On the surface of this target sits a tyrosine that offers a binder two things at once: a flat aromatic ring to pack against and a hydroxyl that can hydrogen-bond. The target is a SUF system NifU family Fe-S cluster assembly protein from the Parcubacteria group, and the stretch shown may be one domain of it. The binder is a minibinder of 63 residues. All structures here are computer models, and every effect on binding is a prediction from scoring those modelled interfaces, not a measurement.

Target sequence: MTLYQDQILDHYRNPRNFGSLEKPTHVAEVKNPTCGDSLHMDIAVQNGTIADVRFSGSGCAISQASASLLIEYVKGKTVKTALSLGPQDILELLGVPLSPGRVKCGLLSLETLKKSLTDK

Starting binder: SEARRLLDRFVDRYEEHRAKASPREKRLYETFFRFLIQGDLAELREYAKNDPAAARFFRRILQ

Modelled complex:
């Protein structure tokens, strides 16, 4: 198995920060209408910093692993840093090439994160 | 979903087998995981259809 396959499978089977927060400051849910995948995020922002994040939802291994990897990366970062992330940053976290039909699965995490941070 | 159930089955078998798997069996796991991580079941089935050893391996994992 490649290093990136091991990482994706680990985050799929043992997601970091799965669940919910008792007192989130930001919340969002995004659904992918093509495959029915969904992600929900609770975020606690304190003084412009992402103090805690939890995710839940259903989806393929790519969407779940992407959410787990992204959240692990952005905890402790500023909201400004999180909002500066683009699709290439998510693809680099995953480390494997995605088929065209799976790119949206990989980006669902970023879309949900940005929506939560921009919605009030 | 079928893709997630197959993926979970393959991960469970890989964890049980990893210490004793031959280099060839490890390559078969890697190939099947390439399809299963992305849910590419049609490509997985075509791969197994065209490789009898891969097909036998796939059936063994599902037992």
């Amino acid at each position: 198995m490649t290093l990136y396959q091991d990482q994706i499978l680990d985050h799929y089977r043992n997601p970091r920060n799965f669940g919910s927060l008792e007192k989130p400051t930001h919340v969002a849910e995004v659904k992918n209408p093509t495959c029915g995948d969904s992600l929900h995020m609770d975020i606690a922002v304190q003084n412009g910093t992402i103090a805690d994040v939890r995710f839940s939802g259903s989806g393929c291994a790519i969407s779940q692993a992407s959410a787990s990897l992204l959240i692990e990366y952005v905890k402790g970062k500023t909201v400004k840093t999180a909002l500066s992330l683009g699709p290439q940053d998510i693809l680099e976290l995953l480390g494997v090439p995605l088929s065209p039909g799976r790119v949206k699965c990989g980006l669902l995490s970023l879309e949900t994160l940005k929506k939560s941070l921009t919605d009030k | 979903s079928e893709a997630r159930r197959l993926l979970d089955r393959f991960v469970d078998r890989y964890e049980e087998h990893r210490a004793k798997a031959s280099p060839r069996e490890k390559r078969l796991y890697e190939t099947f995981f390439r399809f299963l991580i992305q849910g590419d079941l049609a490509e997985l089935r075509e791969y197994a259809k065209n490789d009898p050893a891969a097909a036998r391996f796939f059936r063994r994992i599902l037992q």

The tyrosine is the target's Tyr12. In the starting model, the binder's helix 1 reaches it with Arg4, Leu7 and Asp8, while the binder's Asp12 forms a salt bridge with the neighbouring Arg13 of the target. The binder's helix 2 lies over a greasier area: its Phe33 and Ile37 pack among the target's Met1, Ile8, Leu9 and Ile62, and its Gln38 bonds to the loop around the target's Ser99. This starting design is the first current lead.

## Step 1: L7V/F33V

Here's what L7V/F33V is predicted to do to this binder: it lowers affinity by a large margin. Both mutations shorten a hydrophobic side chain, one on each helix. In the current lead, the binder's Leu7 packs on the target's Leu9 and Tyr12, and Phe33 packs on Met1 and Leu9. Val7 keeps only Tyr12, and Val33 keeps only Met1, so both lose Leu9. The binder's Arg4 and Asp8 also lose their hydrogen bonds to Tyr12. New bonds from Glu30 to the backbone of Met1, and from the backbone of Gln38 to Ser99, do not make up for this. The smaller side chains probably leave the hydrophobic surface less well covered, though the pair cannot say which one matters more. The current lead stays as it is.

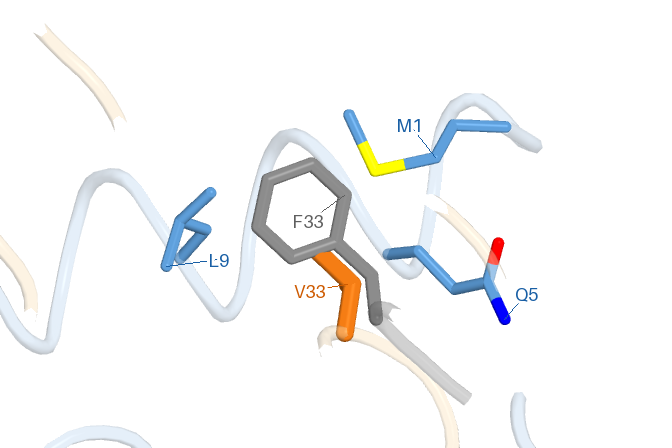
Close-up of F33V, with the old side chain in gray, the new one in orange, and the target's Met1, Gln5 and Leu9 in blue. Here and below, any dashes link polar atoms that lie close in one sampled model; the discussion ignores those that don't recur across predictions.

## Step 2: V11A/R34M

Model output for V11A/R34M: improved predicted binding to the target. On helix 1, Ala11 touches the same target residues as Val11 did, Leu9 and Arg13. The clearer change is on helix 2, where the binder's Arg34 only grazes the target's Gln5, while Met34 packs on both Gln5 and Val96. Nearby, the binder's Gln38 now packs on the target's Arg102 and Asp40 forms a salt bridge with it, although Gln38 gives up a bond to the backbone of Pro97. An uncharged, flexible methionine plausibly suits Val96 better than an arginine does, but the two mutations are not tested apart. Both are carried forward, and the current lead now has Ala11 and Met34.

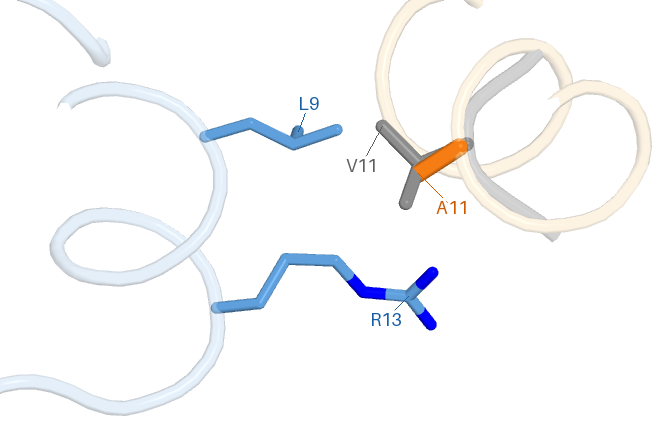
Close-up of V11A, with the target's Leu9 and Arg13.

## Step 3: L7I/A11M

Following L7I/A11M, this binder is predicted to bind the target much less tightly. Both positions are on helix 1. In the current lead, Leu7 packs on the target's Tyr12, and the small Ala11 sits against Leu9 and Arg13. For the double mutant the model does not settle on a trustworthy arrangement, so there are no new contacts to compare. One possible reason is size: a methionine needs more room than the alanine it replaces. Isoleucine at position 7 may contribute too, and nothing here separates them. Neither mutation is kept.

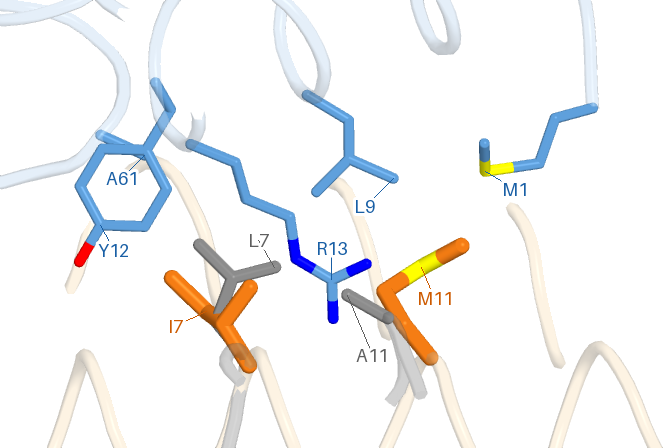
Close-up of A11M and L7I, with the target's Met1, Leu9, Tyr12, Arg13 and Ala61.

## Step 4: F10Y/Y29W

The F10Y/Y29W variant, set against the current lead, is predicted to be a weaker binder of the target. The binder's Phe10, on helix 1, packs on the target's Met1; Tyr10 instead hydrogen-bonds to Gln5. At the start of helix 2, Tyr29 only skims Met1, and Trp29 only skims Gln5. There are gains elsewhere: the backbone of Arg4 bonds to Tyr12, Leu7 reaches Leu9, and Tyr14 packs on Gln5. Against them, Ala11 loses Leu9, and Glu30 loses both its packing on Gln5 and its backbone hydrogen bond to that residue. Adding a polar hydroxyl at position 10 may cost some hydrophobic contact with Met1, but the mutations come as a pair. The current lead is unchanged.

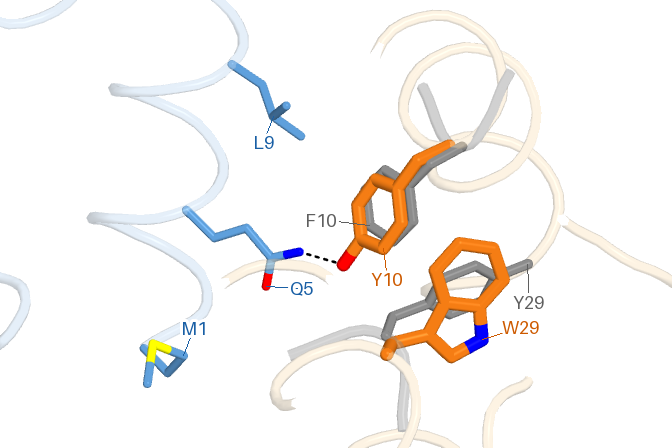
Close-up of F10Y and Y29W, with the target's Met1, Gln5 and Leu9.

## Step 5: E30N

Here's what E30N is predicted to do to this binder: it lowers affinity. The binder's Glu30, on helix 2, packs on the target's Met1 and Gln5, and its backbone hydrogen-bonds to Gln5. Asn30 still packs on both residues, and its side chain bonds to the backbone of Met1, but the backbone bond to Gln5 is gone. On helix 1, Tyr14 exchanges its hydrogen bond to Asp6 for one to the backbone of Met1. The number of polar contacts hardly changes, so the lost link to Gln5 is the likeliest culprit, and only a tentative one. The current lead keeps Glu30.

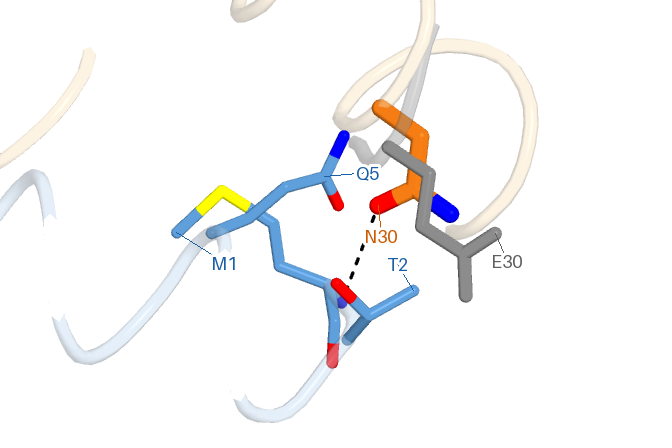
Close-up of E30N, with the target's Met1, Thr2 and Gln5.

## Step 6: L7K/E30A

Model output for L7K/E30A: predicted binding to the target is badly impaired. On helix 1, the mutation swaps Leu7, which packs on the target's Tyr12, for a charged lysine. On helix 2, it trims Glu30, which packs on Met1 and Gln5, down to a methyl group. The model offers no dependable placement of this variant, so what the new residues touch is unknown. A positive charge where a hydrophobic side chain packed is a plausible cause, but the loss of Glu30's side chain may share the blame. Neither mutation is carried forward.

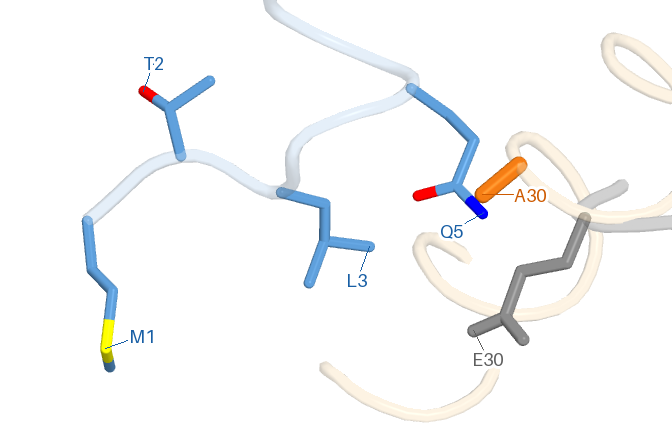
Close-up of E30A, with the target's Met1, Thr2, Leu3 and Gln5.

## Step 7: E30Y

Following E30Y, this binder is predicted to bind the target far less tightly. This mutation stands alone, so the result belongs to position 30. Tyr30 packs on the target's Gln5 but loses Met1, and the backbone hydrogen bond to Gln5 disappears, as it does with asparagine here. The effects spread: the binder's Phe10 leaves Met1, Tyr14 loses its bond to Asp6, and Ile37 leaves Ala61. Leu7 gains Leu9, and Asp8 gains a salt bridge with Arg13, without rescuing the prediction. The bulky ring probably does not fit where Glu30 sits. The current lead keeps its glutamate.

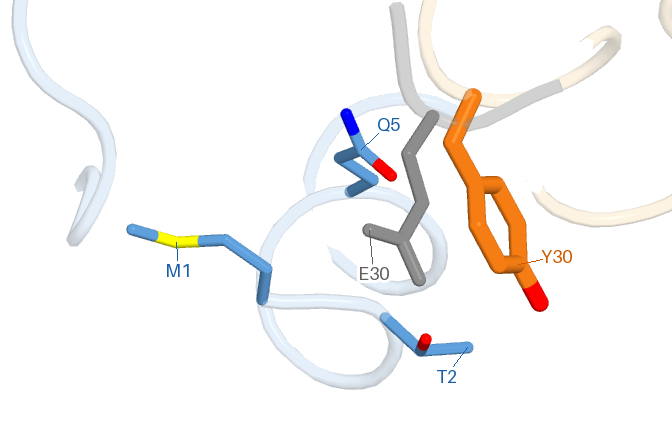
Close-up of E30Y, with the target's Met1, Thr2 and Gln5.

## Step 8: I37R

The I37R variant, set against the current lead, is predicted to be a much weaker binder of the target. The binder's Ile37 lies on helix 2, packed on the target's Ile8, Ala61 and Ile62. All three are hydrophobic. With Arg37 the model gives no reliable interface, so the new contacts cannot be read. The likely reason is simple: a charged side chain is poorly suited to a patch that offers only hydrophobic neighbours. Ile37 stays in the current lead.

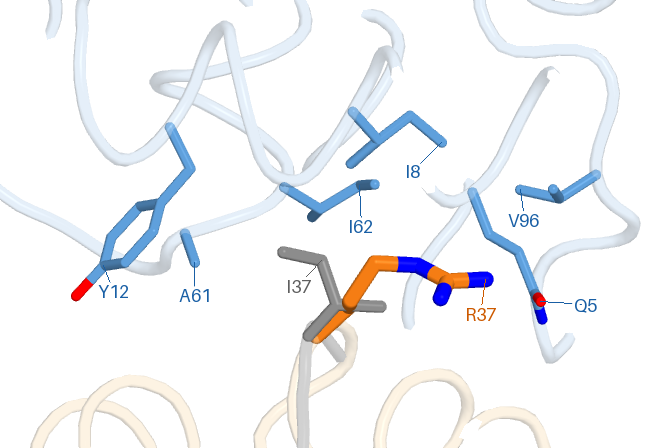
Close-up of I37R, with the variant laid onto the earlier design's pose, and the target's Gln5, Ile8, Tyr12, Ala61, Ile62 and Val96.

## Step 9: Y14I/M34V

Here's what Y14I/M34V is predicted to do to this binder: it lowers affinity by a large margin. The binder's Tyr14, on helix 1, packs on the target's Met1 and Leu9 and hydrogen-bonds to Asp6. Ile14 keeps only Met1. On helix 2, Met34 packs on Gln5 and Val96, whereas the shorter Val34 just brushes Gln5. The backbone of the binder's Gly39 also loses its bond to Arg102, while Leu7 picks up Leu9. Isoleucine has no hydroxyl to replace tyrosine's polar contact, which may explain part of the loss, but the share due to each mutation is unknown. The current lead keeps Tyr14 and Met34.

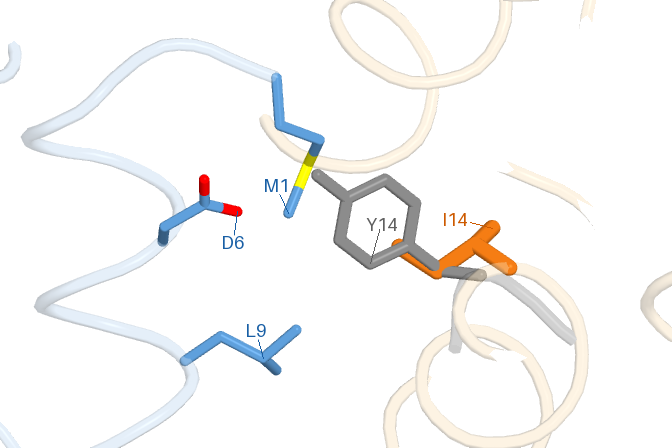
Close-up of Y14I, with the target's Met1, Asp6 and Leu9.

## Step 10: E30D/F33M

Model output for E30D/F33M: predicted binding to the target is severely impaired. Both mutations are on helix 2. Asp30 keeps the negative charge, packs on the target's Met1 and bonds to its backbone, but it no longer packs on Gln5, and the backbone bond to Gln5 is lost. The binder's Phe33 packs on Met1, Gln5, Ile8 and Leu9; Met33 holds only Met1 and Leu9. On helix 1, Phe10 leaves Met1, and Ala11 leaves Leu9 and Arg13. Leu7 gains Leu9, Ile37 gains Gln5, and Gln38 gains a bond to the backbone of Pro97. Methionine lacks phenylalanine's broad ring, which may be why it covers less of the patch. Neither mutation is kept.

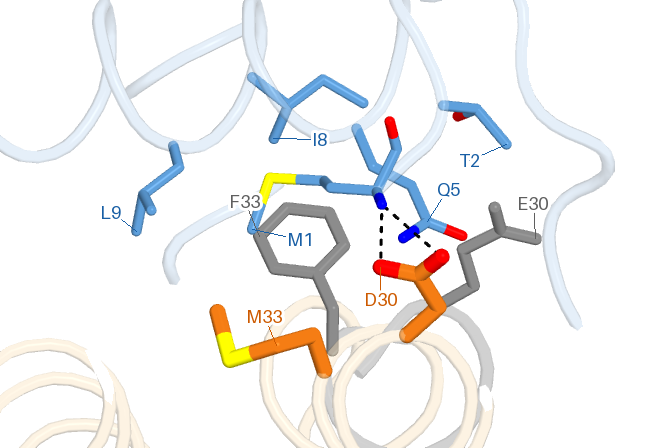
Close-up of F33M and E30D, with the target's Met1, Thr2, Gln5, Ile8 and Leu9.

## Step 11: L7M

Following L7M, this binder is predicted to bind the target more tightly than the current lead. The mutation is a single one, on helix 1, and it leaves the local contact the same: Met7 packs on the target's Tyr12, as Leu7 does. The only other listed change is a loss, the salt bridge between the binder's Arg18 and the target's Asp6. The contacts therefore do not explain the gain. The mutation is carried forward, so the current lead now has Met7, Ala11 and Met34.

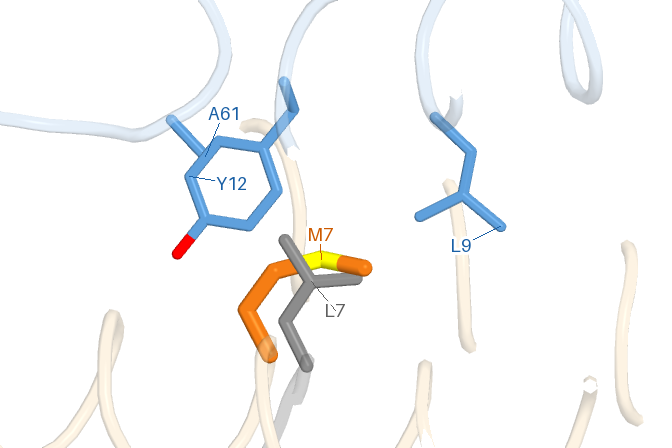
Close-up of L7M, with the target's Leu9, Tyr12 and Ala61.

## Step 12: F33Y

The F33Y variant, set against the current lead, is predicted to be a much weaker binder of the target. The mutation adds just a hydroxyl to Phe33 on helix 2. Tyr33 bonds to the backbone of the target's Gln5 and still packs on Met1 and Gln5, but it loses Ile8 and Leu9. Around it, Met34 no longer packs on Gln5, and Glu30 trades its packing and backbone bond there for a side-chain bond to the same residue. The salt bridge between Arg18 and Asp6 returns. A polar group probably sits badly among these hydrophobic side chains, even with a hydrogen bond in exchange. Phe33 remains in the current lead.

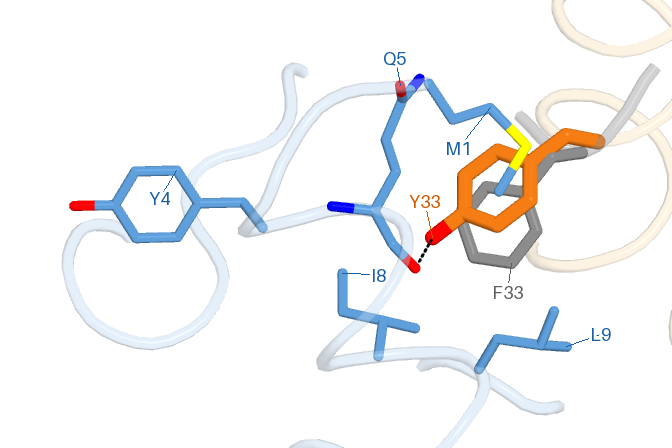
Close-up of F33Y, with the target's Met1, Tyr4, Gln5, Ile8 and Leu9.

## Step 13: E30S/Q38N

Here's what E30S/Q38N is predicted to do to this binder: it leaves affinity about the same. On helix 2, Ser30 gives up packing on the target's Met1 and Gln5, but it keeps the backbone bond to Gln5 and adds a side-chain one. Near the helix's end, Asn38 still packs on Leu98 and Arg102 and bonds to Ser99, though its backbone bond to Arg102 is gone. Ile37 loses Ile8 and its backbone bond to Ile62, and Gly39 loses Arg102. Met7 gains Ala61, and Asp8 gains two links to Arg13. Both replacements are small and polar, which may be why the key polar contacts survive. With no predicted gain, the current lead keeps Glu30 and Gln38.

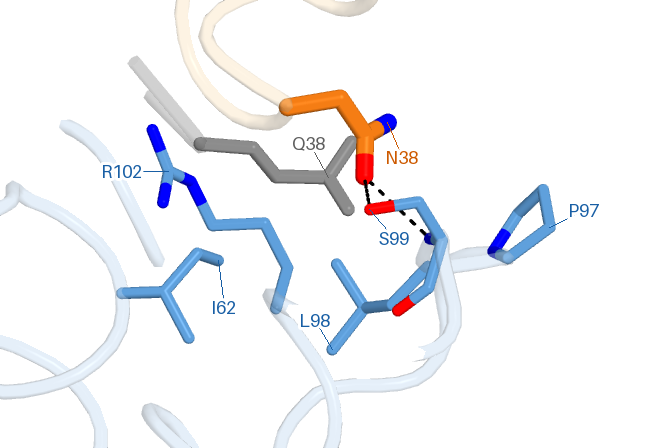
Close-up of Q38N, with the target's Ile62, Pro97, Leu98, Ser99 and Arg102.

## Step 14: I37V/Q38R

Model output for I37V/Q38R: predicted binding to the target is strongly impaired. These neighbours sit on helix 2. Val37 keeps the target's Ile62 but loses Ile8, Ala61 and the backbone bond to Ile62. Arg38 only skims Ser99 and Arg102, where Gln38 packs and hydrogen-bonds. The binder's Arg4 also loses its bond to Tyr12, Met34 loses Val96, and Gly39 loses Arg102. Placing an arginine beside the target's own Arg102 brings like charges together, a likely handicap, although the trimmed Ile37 may matter as well. Neither mutation is carried forward.

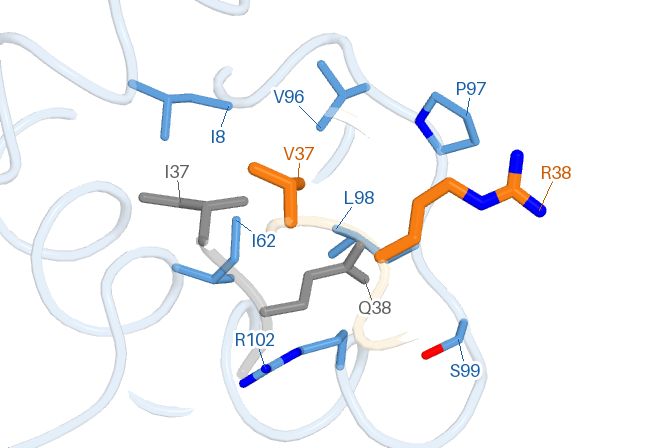
Close-up of I37V and Q38R, with the target's Ile8, Ile62, Val96, Pro97, Leu98, Ser99 and Arg102.

## Step 15: D12F/F33Y

Following D12F/F33Y, this binder is predicted to bind the target far less tightly. On helix 1, Asp12 forms a salt bridge with the target's Arg13, which an uncharged phenylalanine cannot do. On helix 2, the mutation F33Y returns, and it already carries a large predicted penalty by itself. The model yields no pose worth reading for the pair, so the extra cost of D12F, if any, stays unknown. The current lead keeps Asp12 and Phe33.

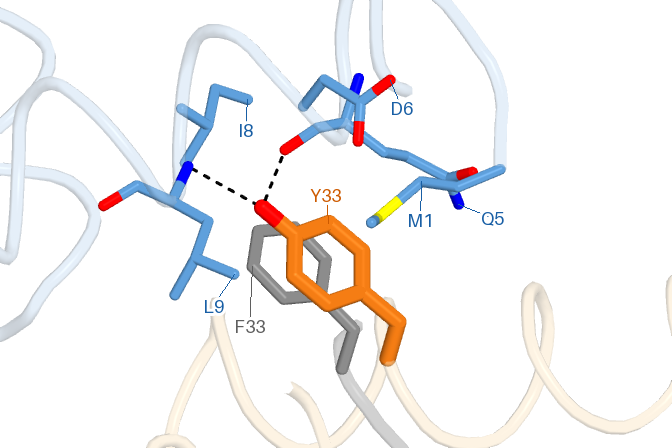
Close-up of F33Y, with the target's Met1, Gln5, Asp6, Ile8 and Leu9.

## Step 16: D8N

The D8N variant, set against the current lead, is predicted to be a much weaker binder of the target. The binder's Asp8, on helix 1, hydrogen-bonds to the target's Tyr12 and packs on it. Asn8 loses both contacts and only grazes Arg13. The two side chains are nearly the same size, so the missing negative charge is the probable reason, particularly with the positive Arg13 close by. Asp8 stays in the current lead.

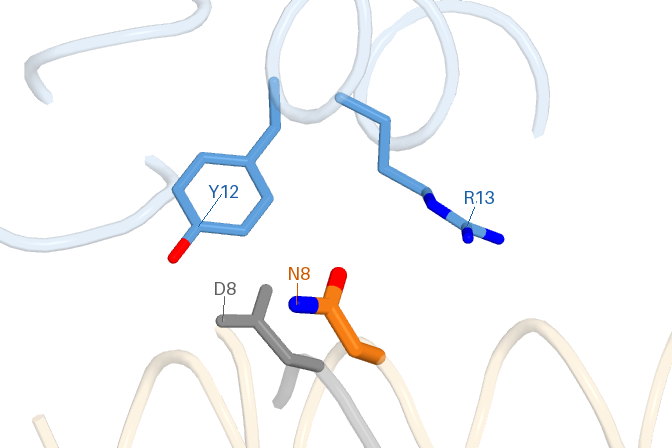
Close-up of D8N, with the target's Tyr12 and Arg13.

## Step 17: Y29M/Q38W

Here's what Y29M/Q38W is predicted to do to this binder: it lowers affinity by a large margin. Tyr29, on helix 2, only skims the target's Met1, so it has little contact to lose. Gln38 has more: it packs on Leu98 and Arg102, its side chain bonds to the backbone of Ser99, and its backbone bonds to Arg102. The model finds no convincing pose for the variant. A large, mostly hydrophobic tryptophan is probably a poor stand-in for glutamine here, but the pairing with Y29M leaves some doubt. The current lead is unchanged.

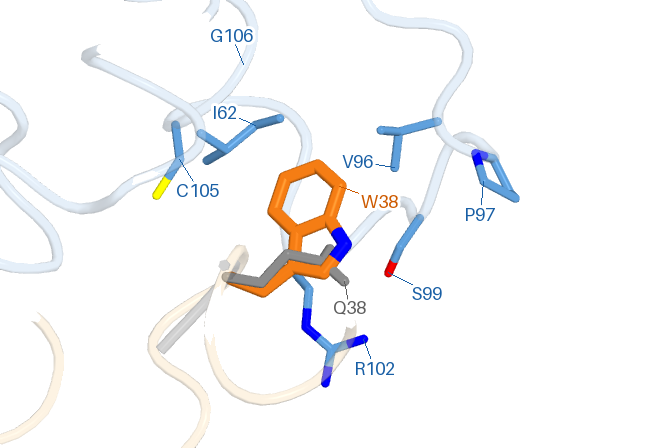
Close-up of Q38W, with the target's Ile62, Val96, Pro97, Ser99, Arg102, Cys105 and Gly106.

## Where the design ends up

The overall best design carries L7M, V11A and R34M, and it is predicted to bind far better than the starting one.

Final binder: SEARRLMDRFADRYEEHRAKASPREKRLYETFFMFLIQGDLAELREYAKNDPAAARFFRRILQ

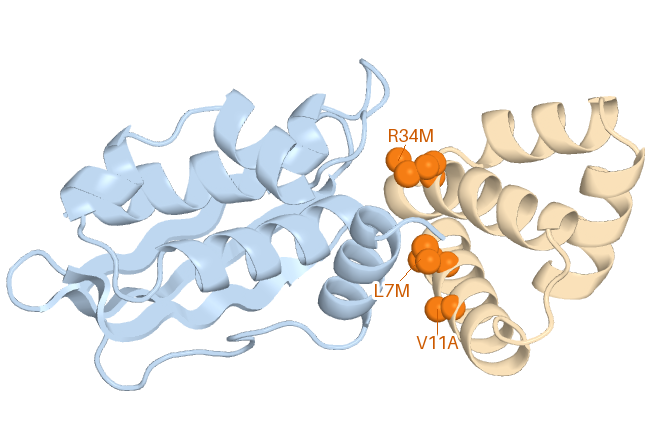
The whole final complex, with the target in pale blue, the binder in pale orange, and the side chains that differ from the start shown as orange spheres.

## What this target wants from a binder

The predictions favor a hydrophobic core on helix 2. Position 33 wants phenylalanine: tyrosine fails there alone, and valine and methionine fail in pairs. Position 37 wants isoleucine; arginine is strongly disfavored, and valine is doubtful because it was tried only with Q38R. Methionine at 34 looks favorable, but it arrived together with Ala11.

Facing the target's Tyr12 and Arg13, helix 1 wants aspartate at position 8, where even asparagine is costly. Asp12 supplies a salt bridge, though its own worth is not isolated. Position 7 favors methionine, while valine, isoleucine and lysine appear only in losing pairs. A small residue at 11 and tyrosine at 14 look sensible on similarly shared evidence.

At position 30, glutamate is the safe choice. Asparagine and tyrosine each hurt alone, while serine is tolerated alongside Q38N; the backbone bond to the target's Gln5 seems worth protecting. Position 38 suits a modest, uncharged polar side chain such as glutamine, with arginine and tryptophan best avoided beside Arg102. Above all, the predictions advise against putting charge or extra polarity into the hydrophobic patch.